# A minibinder interface with a Desulfovibrio winged helix-turn-helix protein

A tryptophan on one helix marks the binding site of the target, a winged helix-turn-helix domain-containing protein from Desulfovibrio. A tyrosine and an arginine lie close to it, and a loop rich in glycine and serine borders the site.

Target sequence: MDEGMAREPEERGRREKARKAEHAARPMAGLSASASSPTVRLHLWLERDGDMCFGAGRAQLLFQVERLGSLKKAAESLGMSYRAAWGKIQRSEKALGFKLVESRGSRRQGIVLTPEGRAMAEWFQRWFERVESAAVDAASEVFPFPARRFQDDGGESPLR

Starting binder sequence: MTEDEKVAAKAFQDVLEALQKSGGGIVNMELDLTAEQVDIFLALLEDNLEKIEIKDIELKEDPETGRFKIKLEIKKPEEEQ

Predicted starting complex, target first:
Amino acid sequence: MDEGMAREPEERGRREKARKAEHAARPMAGLSASASSPTVRLHLWLERDGDMCFGAGRAQLLFQVERLGSLKKAAESLGMSYRAAWGKIQRSEKALGFKLVESRGSRRQGIVLTPEGRAMAEWFQRWFERVESAAVDAASEVFPFPARRFQDDGGESPLR
Amino acid sequence: MTEDEKVAAKAFQDVLEALQKSGGGIVNMELDLTAEQVDIFLALLEDNLEKIEIKDIELKEDPETGRFKIKLEIKKPEEEQ
Repeated sequence: MDEGMAREPEERGRREKARKAEHAARPMAGLSASASSPTVRLHLWLERDGDMCFGAGRAQLLFQVERLGSLKKAAESLGMSYRAAWGKIQRSEKALGFKLVESRGSRRQGIVLTPEGRAMAEWFQRWFERVESAAVDAASEVFPFPARRFQDDGGESPLR
Repeated sequence: MTEDEKVAAKAFQDVLEALQKSGGGIVNMELDLTAEQVDIFLALLEDNLEKIEIKDIELKEDPETGRFKIKLEIKKPEEEQ
């Protein structure tokens, strides 16, 4: 009478499980545990009726106008021509249906943000930050490695 | 002074003359300038906002020539308190 003894199924299951875990634990090439984690980068923009409406470049431009007090200096700081800066603002104003900048004839001279322009840039920045947070969380859940924000690499705010 | 600077300066002087003739009303003007002349002209506008209130400005590039049409709606600024 042969017992038909199964060769320790529990041990065989452990070996197979350990082998699968070993393969699953191996890092991808270039993403070893000793290297810094990848950084999430994002491109976000709004369209209205299929046209570019507002995006990161527009937000950066408006923040520089506020900081520098001059649309010309803002354009220079971002490496764009003056006419390109005006054109971008004009196209966004048309798509949004409200003004983003205005000229001032009061005590302080210059091209300044309208209240709506300041609000739009700040709303975009808040939206970007929320989406970036969610993207980092999602990347960390999906990939076998943690993901970092751009600022975690010592970078400046992508919008400022 | 470069030729582009001369053309932009002339366009700017035309703006000032139109404002003076308006007697304080709104002026609508259209200009046609090269890309470099536009950049110089816009700098002149921004440097002289004590004399000019910009109500609206529209830039349209002609993609075949690279020239820009500029539509301006302007007036003299109200006096400072």

Structures and outcomes alike are computed, not measured, with each variant judged by how a prediction model scores its interface.

The 81-residue binder meets the target mainly through helix 2 and strand 2. Mutations are always in the binder, and each variant is built on and compared with the best design so far, called the baseline.

## Helix 2 and the adjoining loop

The first variant combines D39W, L42W, I57V and E78H. Asp39 forms a salt bridge with target Arg83 and a hydrogen bond to its backbone. Leu42 lies against target Tyr82, Arg83 and Trp86, Ile57 touches the same tryptophan, and Glu78 has no stable contact. Computed binding goes down sharply, and the binder can no longer be placed reliably. Two tryptophans probably overcrowd the helix face while removing a charge pair, although no mutation is tested alone.

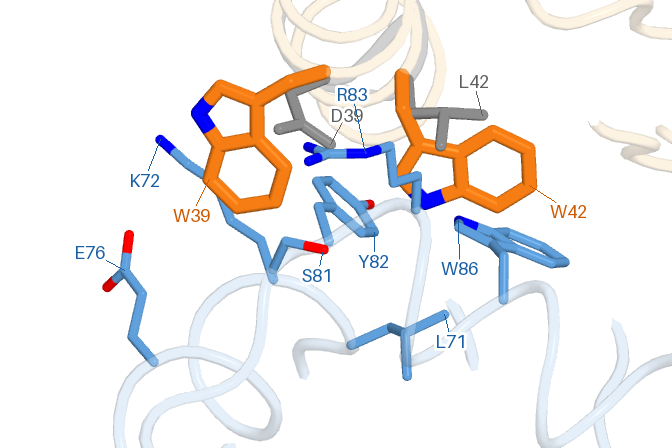
D39W and L42W are overlaid on the earlier pose near target Tyr82, Arg83 and Trp86, with old side chains gray, new ones orange and target residues blue. Here and below, any dashes link polar atoms that lie close in one sampled model; the discussion ignores those that don't recur across predictions.

L49G removes a loop side chain that rests on target Ser103, Gly110 and Ile111. The mutation is predicted to be helpful, and this variant becomes the baseline. Gly49 only grazes target Gly105 and Ser106, so added contact does not explain the gain. Glycine's small size and backbone freedom may let the two loops settle together more easily.

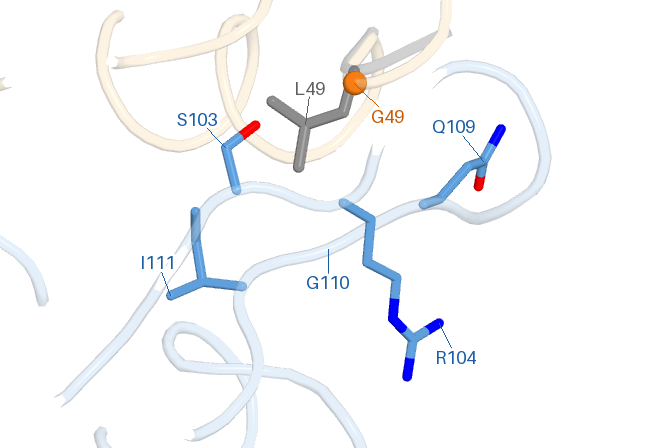
L49G is shown with target Ser103, Gly110 and Ile111.

E50D, F68W and P77A alter a loop glutamate that brushes target Gly105 and Ser106, a strand 3 phenylalanine against target Arg83, and a loop proline against Gly105. The variant is inferior by the score. Asp50 rests on Ser106 and Trp68 stays on Arg83, but Ala77 loses contact. Binder Val38 and Asp47 gain contacts, while binder Leu59 loses its backbone hydrogen bond to target Gln90. These mixed changes point to no single cause.

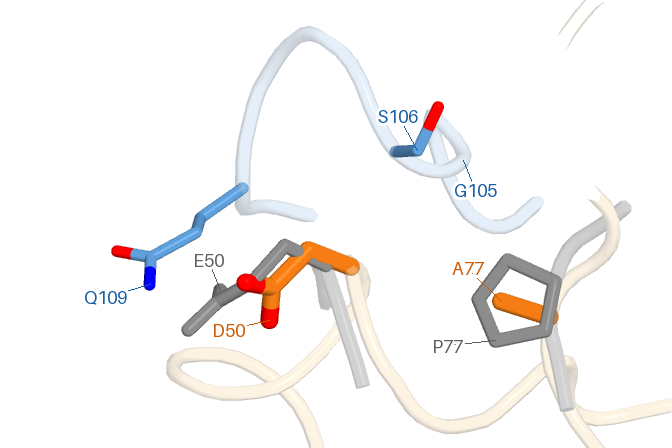
E50D and P77A appear beside target Gly105, Ser106 and Gln109.

A35Y replaces a helix 2 alanine that sits against target Arg83. On its own, this mutation is expected to hurt considerably. Tyr35 still touches Arg83 and finds no new partner, which suggests that the position has little room for an aromatic ring.

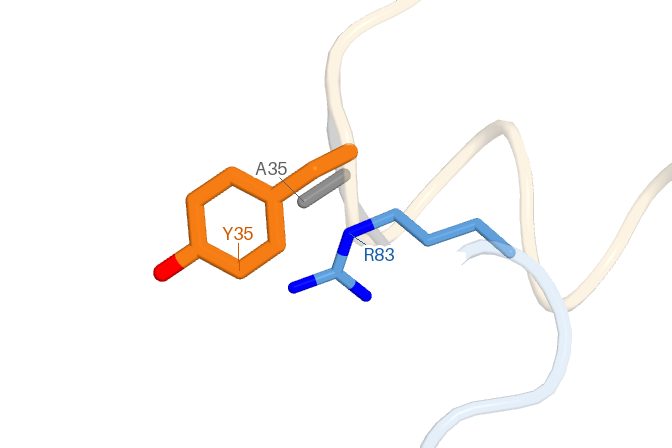
A35Y is shown next to target Arg83.

## Strand 2 and its neighbors

The next variant carries E53N, I54V and E80Q. On strand 2, Glu53 lightly touches target Ser103 and the Ile54 backbone hydrogen-bonds to it, while Glu80 in the tail grazes target Ser106. The set is computed to be strongly unfavorable. Gln80 and the backbone of binder Glu78 gain hydrogen bonds to Ser106, and Asn53 remains marginal, but Val54 loses the bond to Ser103. A loosened strand may cost more than the tail contacts return.

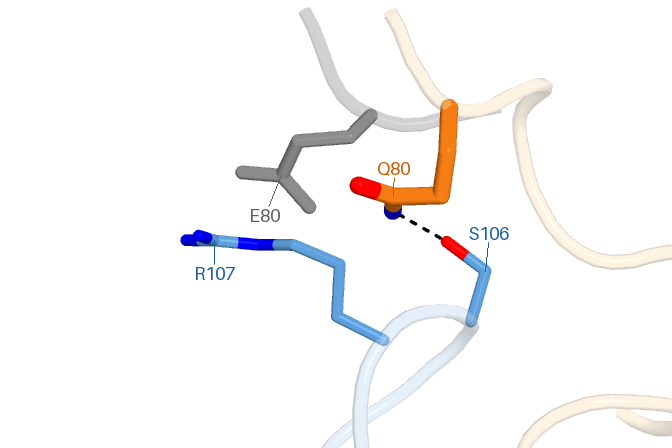
E80Q is drawn with target Ser106 and Arg107.

E58N shortens and neutralizes a strand residue that leans on target Gln90. Computed binding is essentially unchanged, and the baseline stays. Asn58 makes only slight contact with Gln90, and binder Glu46 stops packing against target Leu71. The negative charge at position 58 appears dispensable.

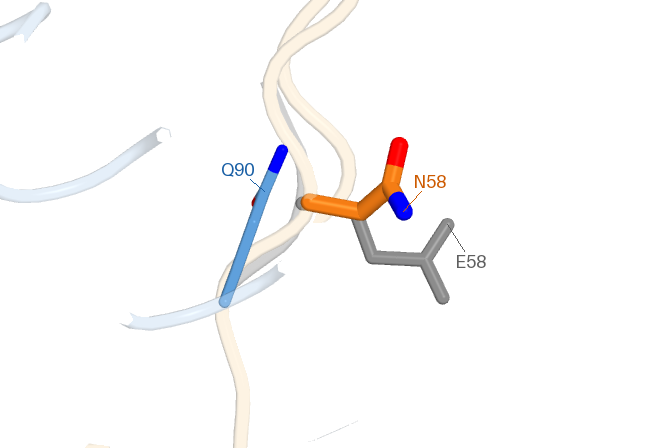
E58N appears alongside target Gln90.

I52V, I57V and E80D each trim one carbon from a side chain. Ile57 lies on target Trp86, whereas Ile52 and Glu80 merely skim target Ser103 and Ser106, respectively. Computed binding goes up, and all three mutations are carried forward. Val57 keeps the tryptophan contact, while Val52 and Asp80 have no lasting partner. The backbones of binder Asp47 and Lys55 gain hydrogen bonds to target Gln109 and Lys99, though several contacts lapse, including the bond from binder Leu59 to target Gln90. The smaller side chains may let the strand reseat, but their separate contributions are unknown.

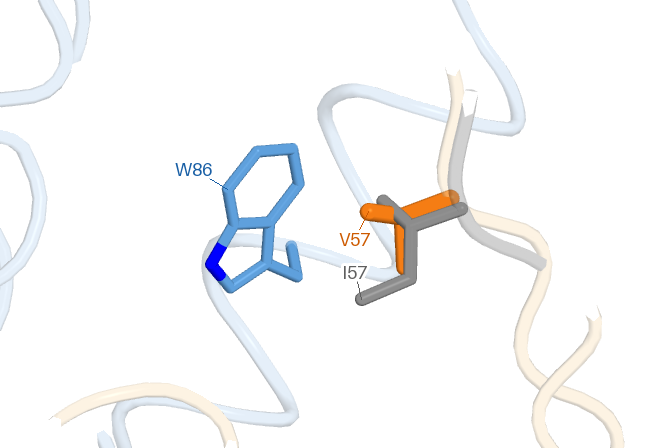
I57V is shown against target Trp86.

D14Q, K55L and E58N follow. Asp14 in helix 1 makes no regular target contact, the Lys55 backbone bonds to target Lys99, and Glu58 touches target Gln90. The combination is predicted to be harmless but offers no gain, so it is not adopted. Gln14 remains unengaged, Leu55 loses the bond to Lys99, and Asn58 stays on Gln90. Hydrogen bonds from binder Leu59 to Gln90 and from binder Asp80 to target Ser106 may offset the loss.

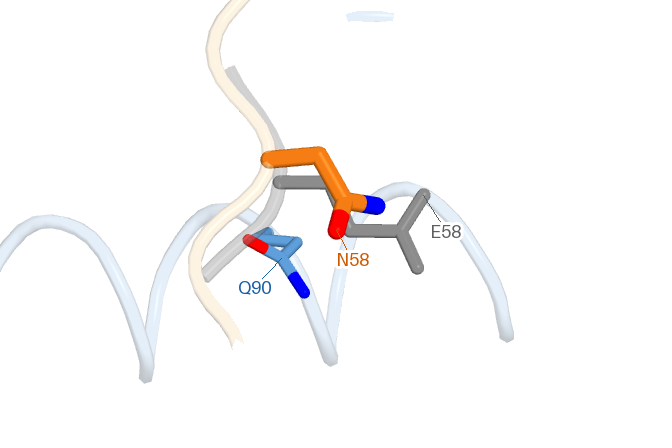
Target Gln90 is drawn beside E58N.

Another variant joins E53V, D56S, E58N and I74V. Asp56 forms a salt bridge with target Lys99 but also lies near the like-charged target Glu93. Glu53 grazes target Ser103, Glu58 touches target Gln90, and Ile74 in strand 3 has no steady partner. This variant is superior by the score and becomes the baseline. Val53 and Ser56 make only faint contacts, Asn58 remains on Gln90, and Val74 stays out of contact. In the binder's loop, Gly49 gains a backbone-to-backbone hydrogen bond with target Ser106 and Glu50 a salt bridge with target Arg107, as bonds to target Gln109 and Gly110 disappear. Relief of repulsion near Glu93 and the new loop pairing are both plausible causes.

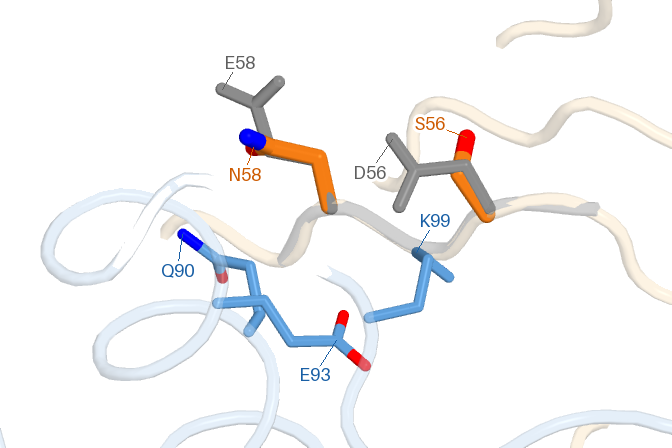
D56S and E58N are shown with target Gln90, Glu93 and Lys99.

## Contacts around target Tyr82, Arg83 and Trp86

L42I, I54Y, N58L and F68D all fall within the interface. Leu42 lies on target Tyr82 and Trp86, and Ile54 touches Trp86 while its backbone bonds to target Ser103. Asn58 and Phe68 rest on target Gln90 and Arg83, respectively. Together the mutations are predicted to be very harmful, and no dependable binding arrangement emerges. Tyrosine may crowd the tryptophan, and aspartate in place of phenylalanine may disturb the binder's own packing.

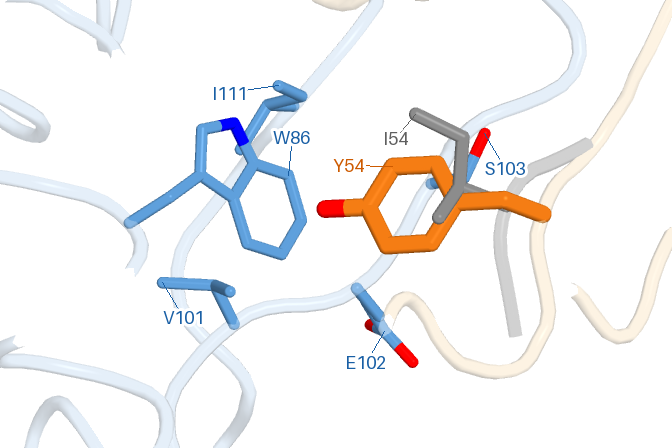
I54Y is drawn among target Trp86, Ser103 and Ile111.

L42M, E46Y and N58L change the same leucine and asparagine along with Glu46 in helix 2. This glutamate hydrogen-bonds to target Ser70 and Tyr82 and to the target backbone at Leu71, Lys72 and Ile111. Computed binding drops steeply, leaving the binder's position uncertain. A carboxylate can accept several hydrogen bonds in a compact space, which tyrosine cannot match. E46Y is therefore the leading suspect, though it is not isolated.

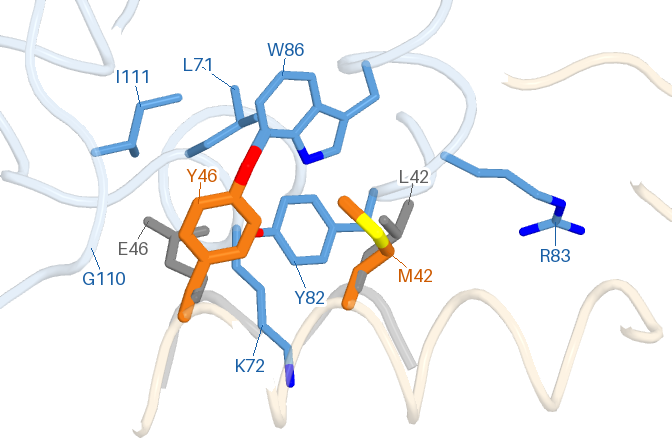
E46Y and L42M appear with target Leu71, Lys72, Tyr82 and Trp86.

A9L, A35P, A43G and E50D are tested together. Ala9 in helix 1 has no stable contact, Ala35 touches target Arg83, Ala43 meets target Lys72 and Tyr82, and Glu50 pairs with target Arg107. By the score the variant is level with the baseline, which is retained. Leu9 stays unengaged, Pro35 keeps the Arg83 contact, and Asp50 preserves the salt bridge. Gly43 touches its partners more lightly, while binder Asp39 gains contact with Tyr82. Compact replacements and a conserved charge seem to be tolerated here.

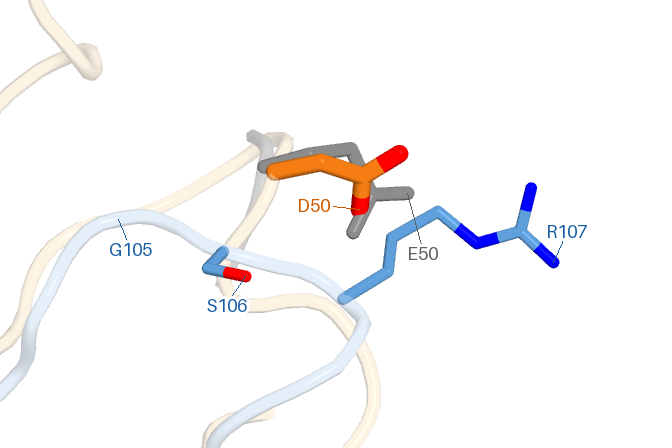
E50D is shown near target Gly105, Ser106 and Arg107.

The next set is A35Y, D39E and V53A. Ala35 and Asp39 both engage target Arg83, and Val53 skims target Ser103 and Gly105. These mutations are expected to hurt badly. Tyr35 still touches Arg83, and Glu39 keeps the salt bridge while adding hydrogen bonds to target Ser81 and the Tyr82 backbone. Ala53 grazes only Ser103, and binder Gly49 loses its bond to target Ser106. Since A35Y alone is computed to be very unfavorable, it could account for the result despite the extra bonds.

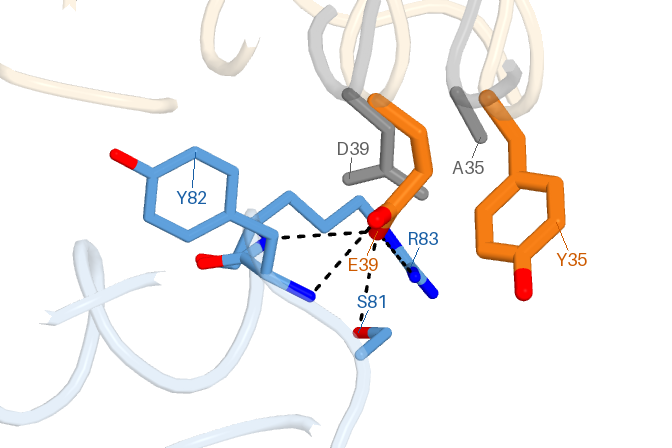
D39E and A35Y are drawn with target Ser81, Tyr82 and Arg83.

## The target's aromatic patch and bordering loop

I54Q puts a polar amide in place of the isoleucine that lies on target Trp86 and bonds through its backbone to target Ser103. The mutation is computed to be unfavorable. Gln54 keeps that bond and rests against Ser103, but leaves the tryptophan. Binder Ala43, Gly49 and Lys55 also lose contacts with target Lys72, Ser106 and Lys99, respectively. Nonpolar packing of the isoleucine on Trp86 probably helps seat the neighboring interface.

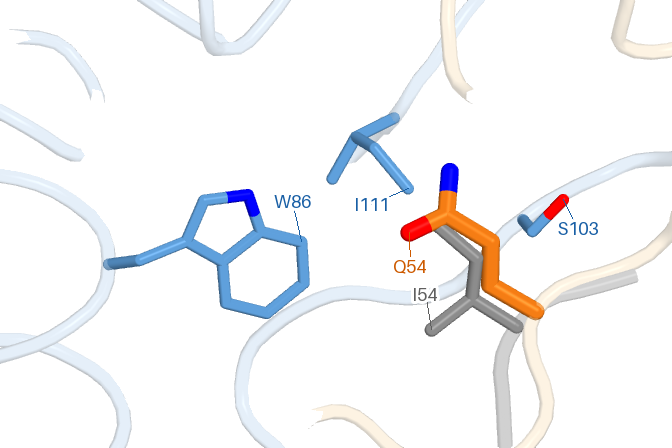
I54Q appears with target Trp86, Ser103 and Ile111.

V38A, E50P and V57I involve a helix 2 valine that grazes target Arg83, the glutamate paired with target Arg107, and the valine on target Trp86. Computed binding goes down. Ala38 loses contact, Ile57 stays on Trp86, and Pro50 lies against target Ser106 and Arg107 without a salt bridge. The backbone bond from binder Gly49 to Ser106 also disappears. Proline may cost the loop both charge and flexibility, although the other mutations could contribute.

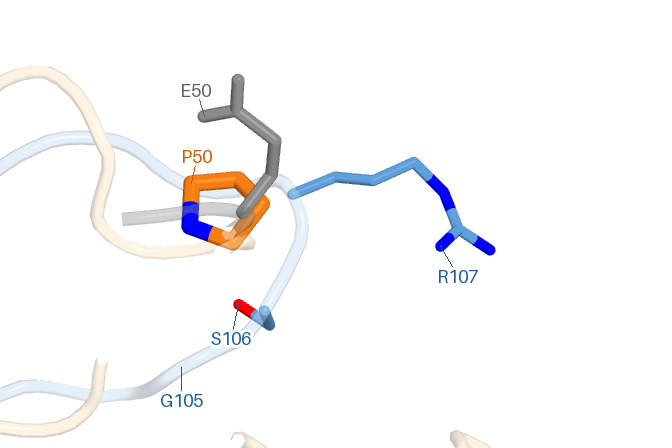
E50P is shown beside target Gly105, Ser106 and Arg107.

L42S, A43Q, G49I and N58H span helix, loop and strand. Leu42 covers target Tyr82 and Trp86, Ala43 meets target Lys72 and Tyr82, Gly49 bonds to target Ser106, and Asn58 touches target Gln90. The variant is far inferior by the score, and its placement is too uncertain to assign contacts. Serine probably leaves the aromatic patch poorly covered, and isoleucine may obstruct the close approach of the loops.

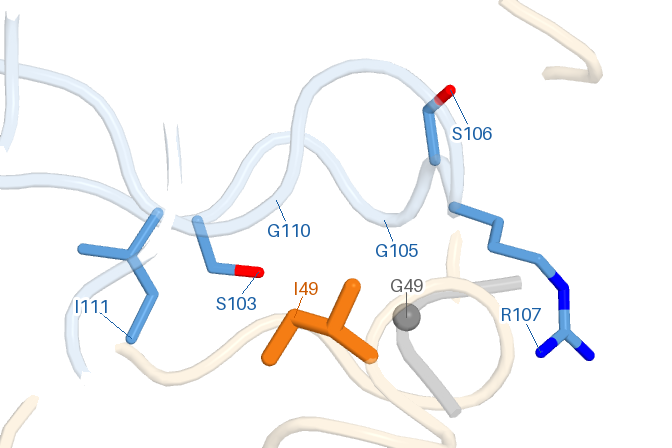
G49I is drawn with target Ser103, Ser106, Arg107 and Ile111.

D39E, A43Q and V57I enlarge three side chains: the aspartate paired with target Arg83, the alanine against target Lys72 and Tyr82, and the valine on target Trp86. The combination is predicted to be markedly harmful. All three keep their partners, and Glu39 adds hydrogen bonds to target Ser81 and the Tyr82 backbone, but binder Ile54 loses contact with Trp86. Longer side chains on helix 2 may shift the binder enough to loosen the strand's packing.

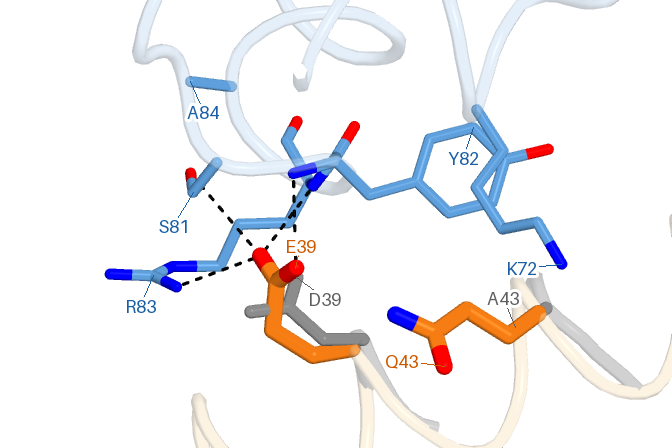
D39E and A43Q appear with target Lys72, Ser81, Tyr82 and Arg83.

## The whole interface

The best design is the baseline established by E53V, D56S, E58N and I74V, which also inherits L49G, I52V, I57V and E80D. It is far superior to the starting design by the score, and its interface is predicted with confidence.

Final binder sequence: MTEDEKVAAKAFQDVLEALQKSGGGIVNMELDLTAEQVDIFLALLEDNGEKVVIKSVNLKEDPETGRFKIKLEVKKPEEDQ

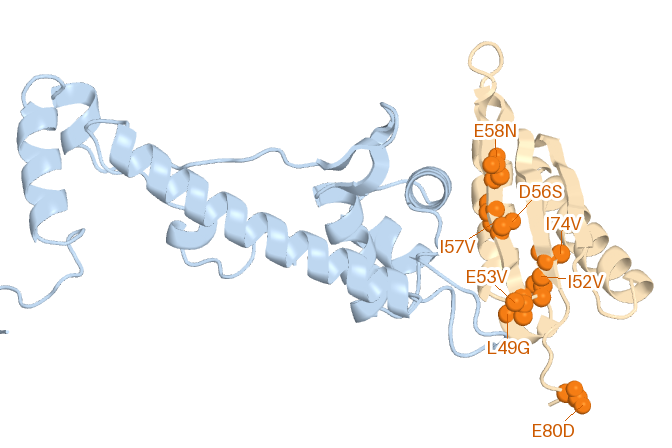
The final complex is shown with the target pale blue, the binder pale orange and the side chains that differ from the start as orange spheres.

On helix 2, the predictions favor Asp39 paired with target Arg83, Leu42 across target Tyr82 and Trp86, and Glu46 bonded to target Ser70, Tyr82 and the nearby backbone. Support for these comes from their contacts and from variants with several mutations. Binder Asp47 adds a salt bridge to target Lys72, and compact residues suit positions 35 and 43.

In the binder's loop, the favored arrangement is glycine at 49, bonded to target Ser106, and an acidic residue at 50 facing target Arg107. On strand 2, aliphatic Ile54 and Val57 cover target Trp86 while the backbone bonds to target Gln90, Lys99 and Ser103. Neutral residues at 53, 56 and 58 are favored as a group, and binder Leu59 and Phe68 supply nonpolar contact with target Arg83.

The predictions disfavor tyrosine at 35 and glutamine at 54, each tested alone. They also disfavor combinations that enlarge the helix face, replace Leu42 or Glu46, or put proline at 50. Extra hydrogen bonds do not by themselves raise computed binding, which appears to depend more on a close fit of helix, loop and strand together.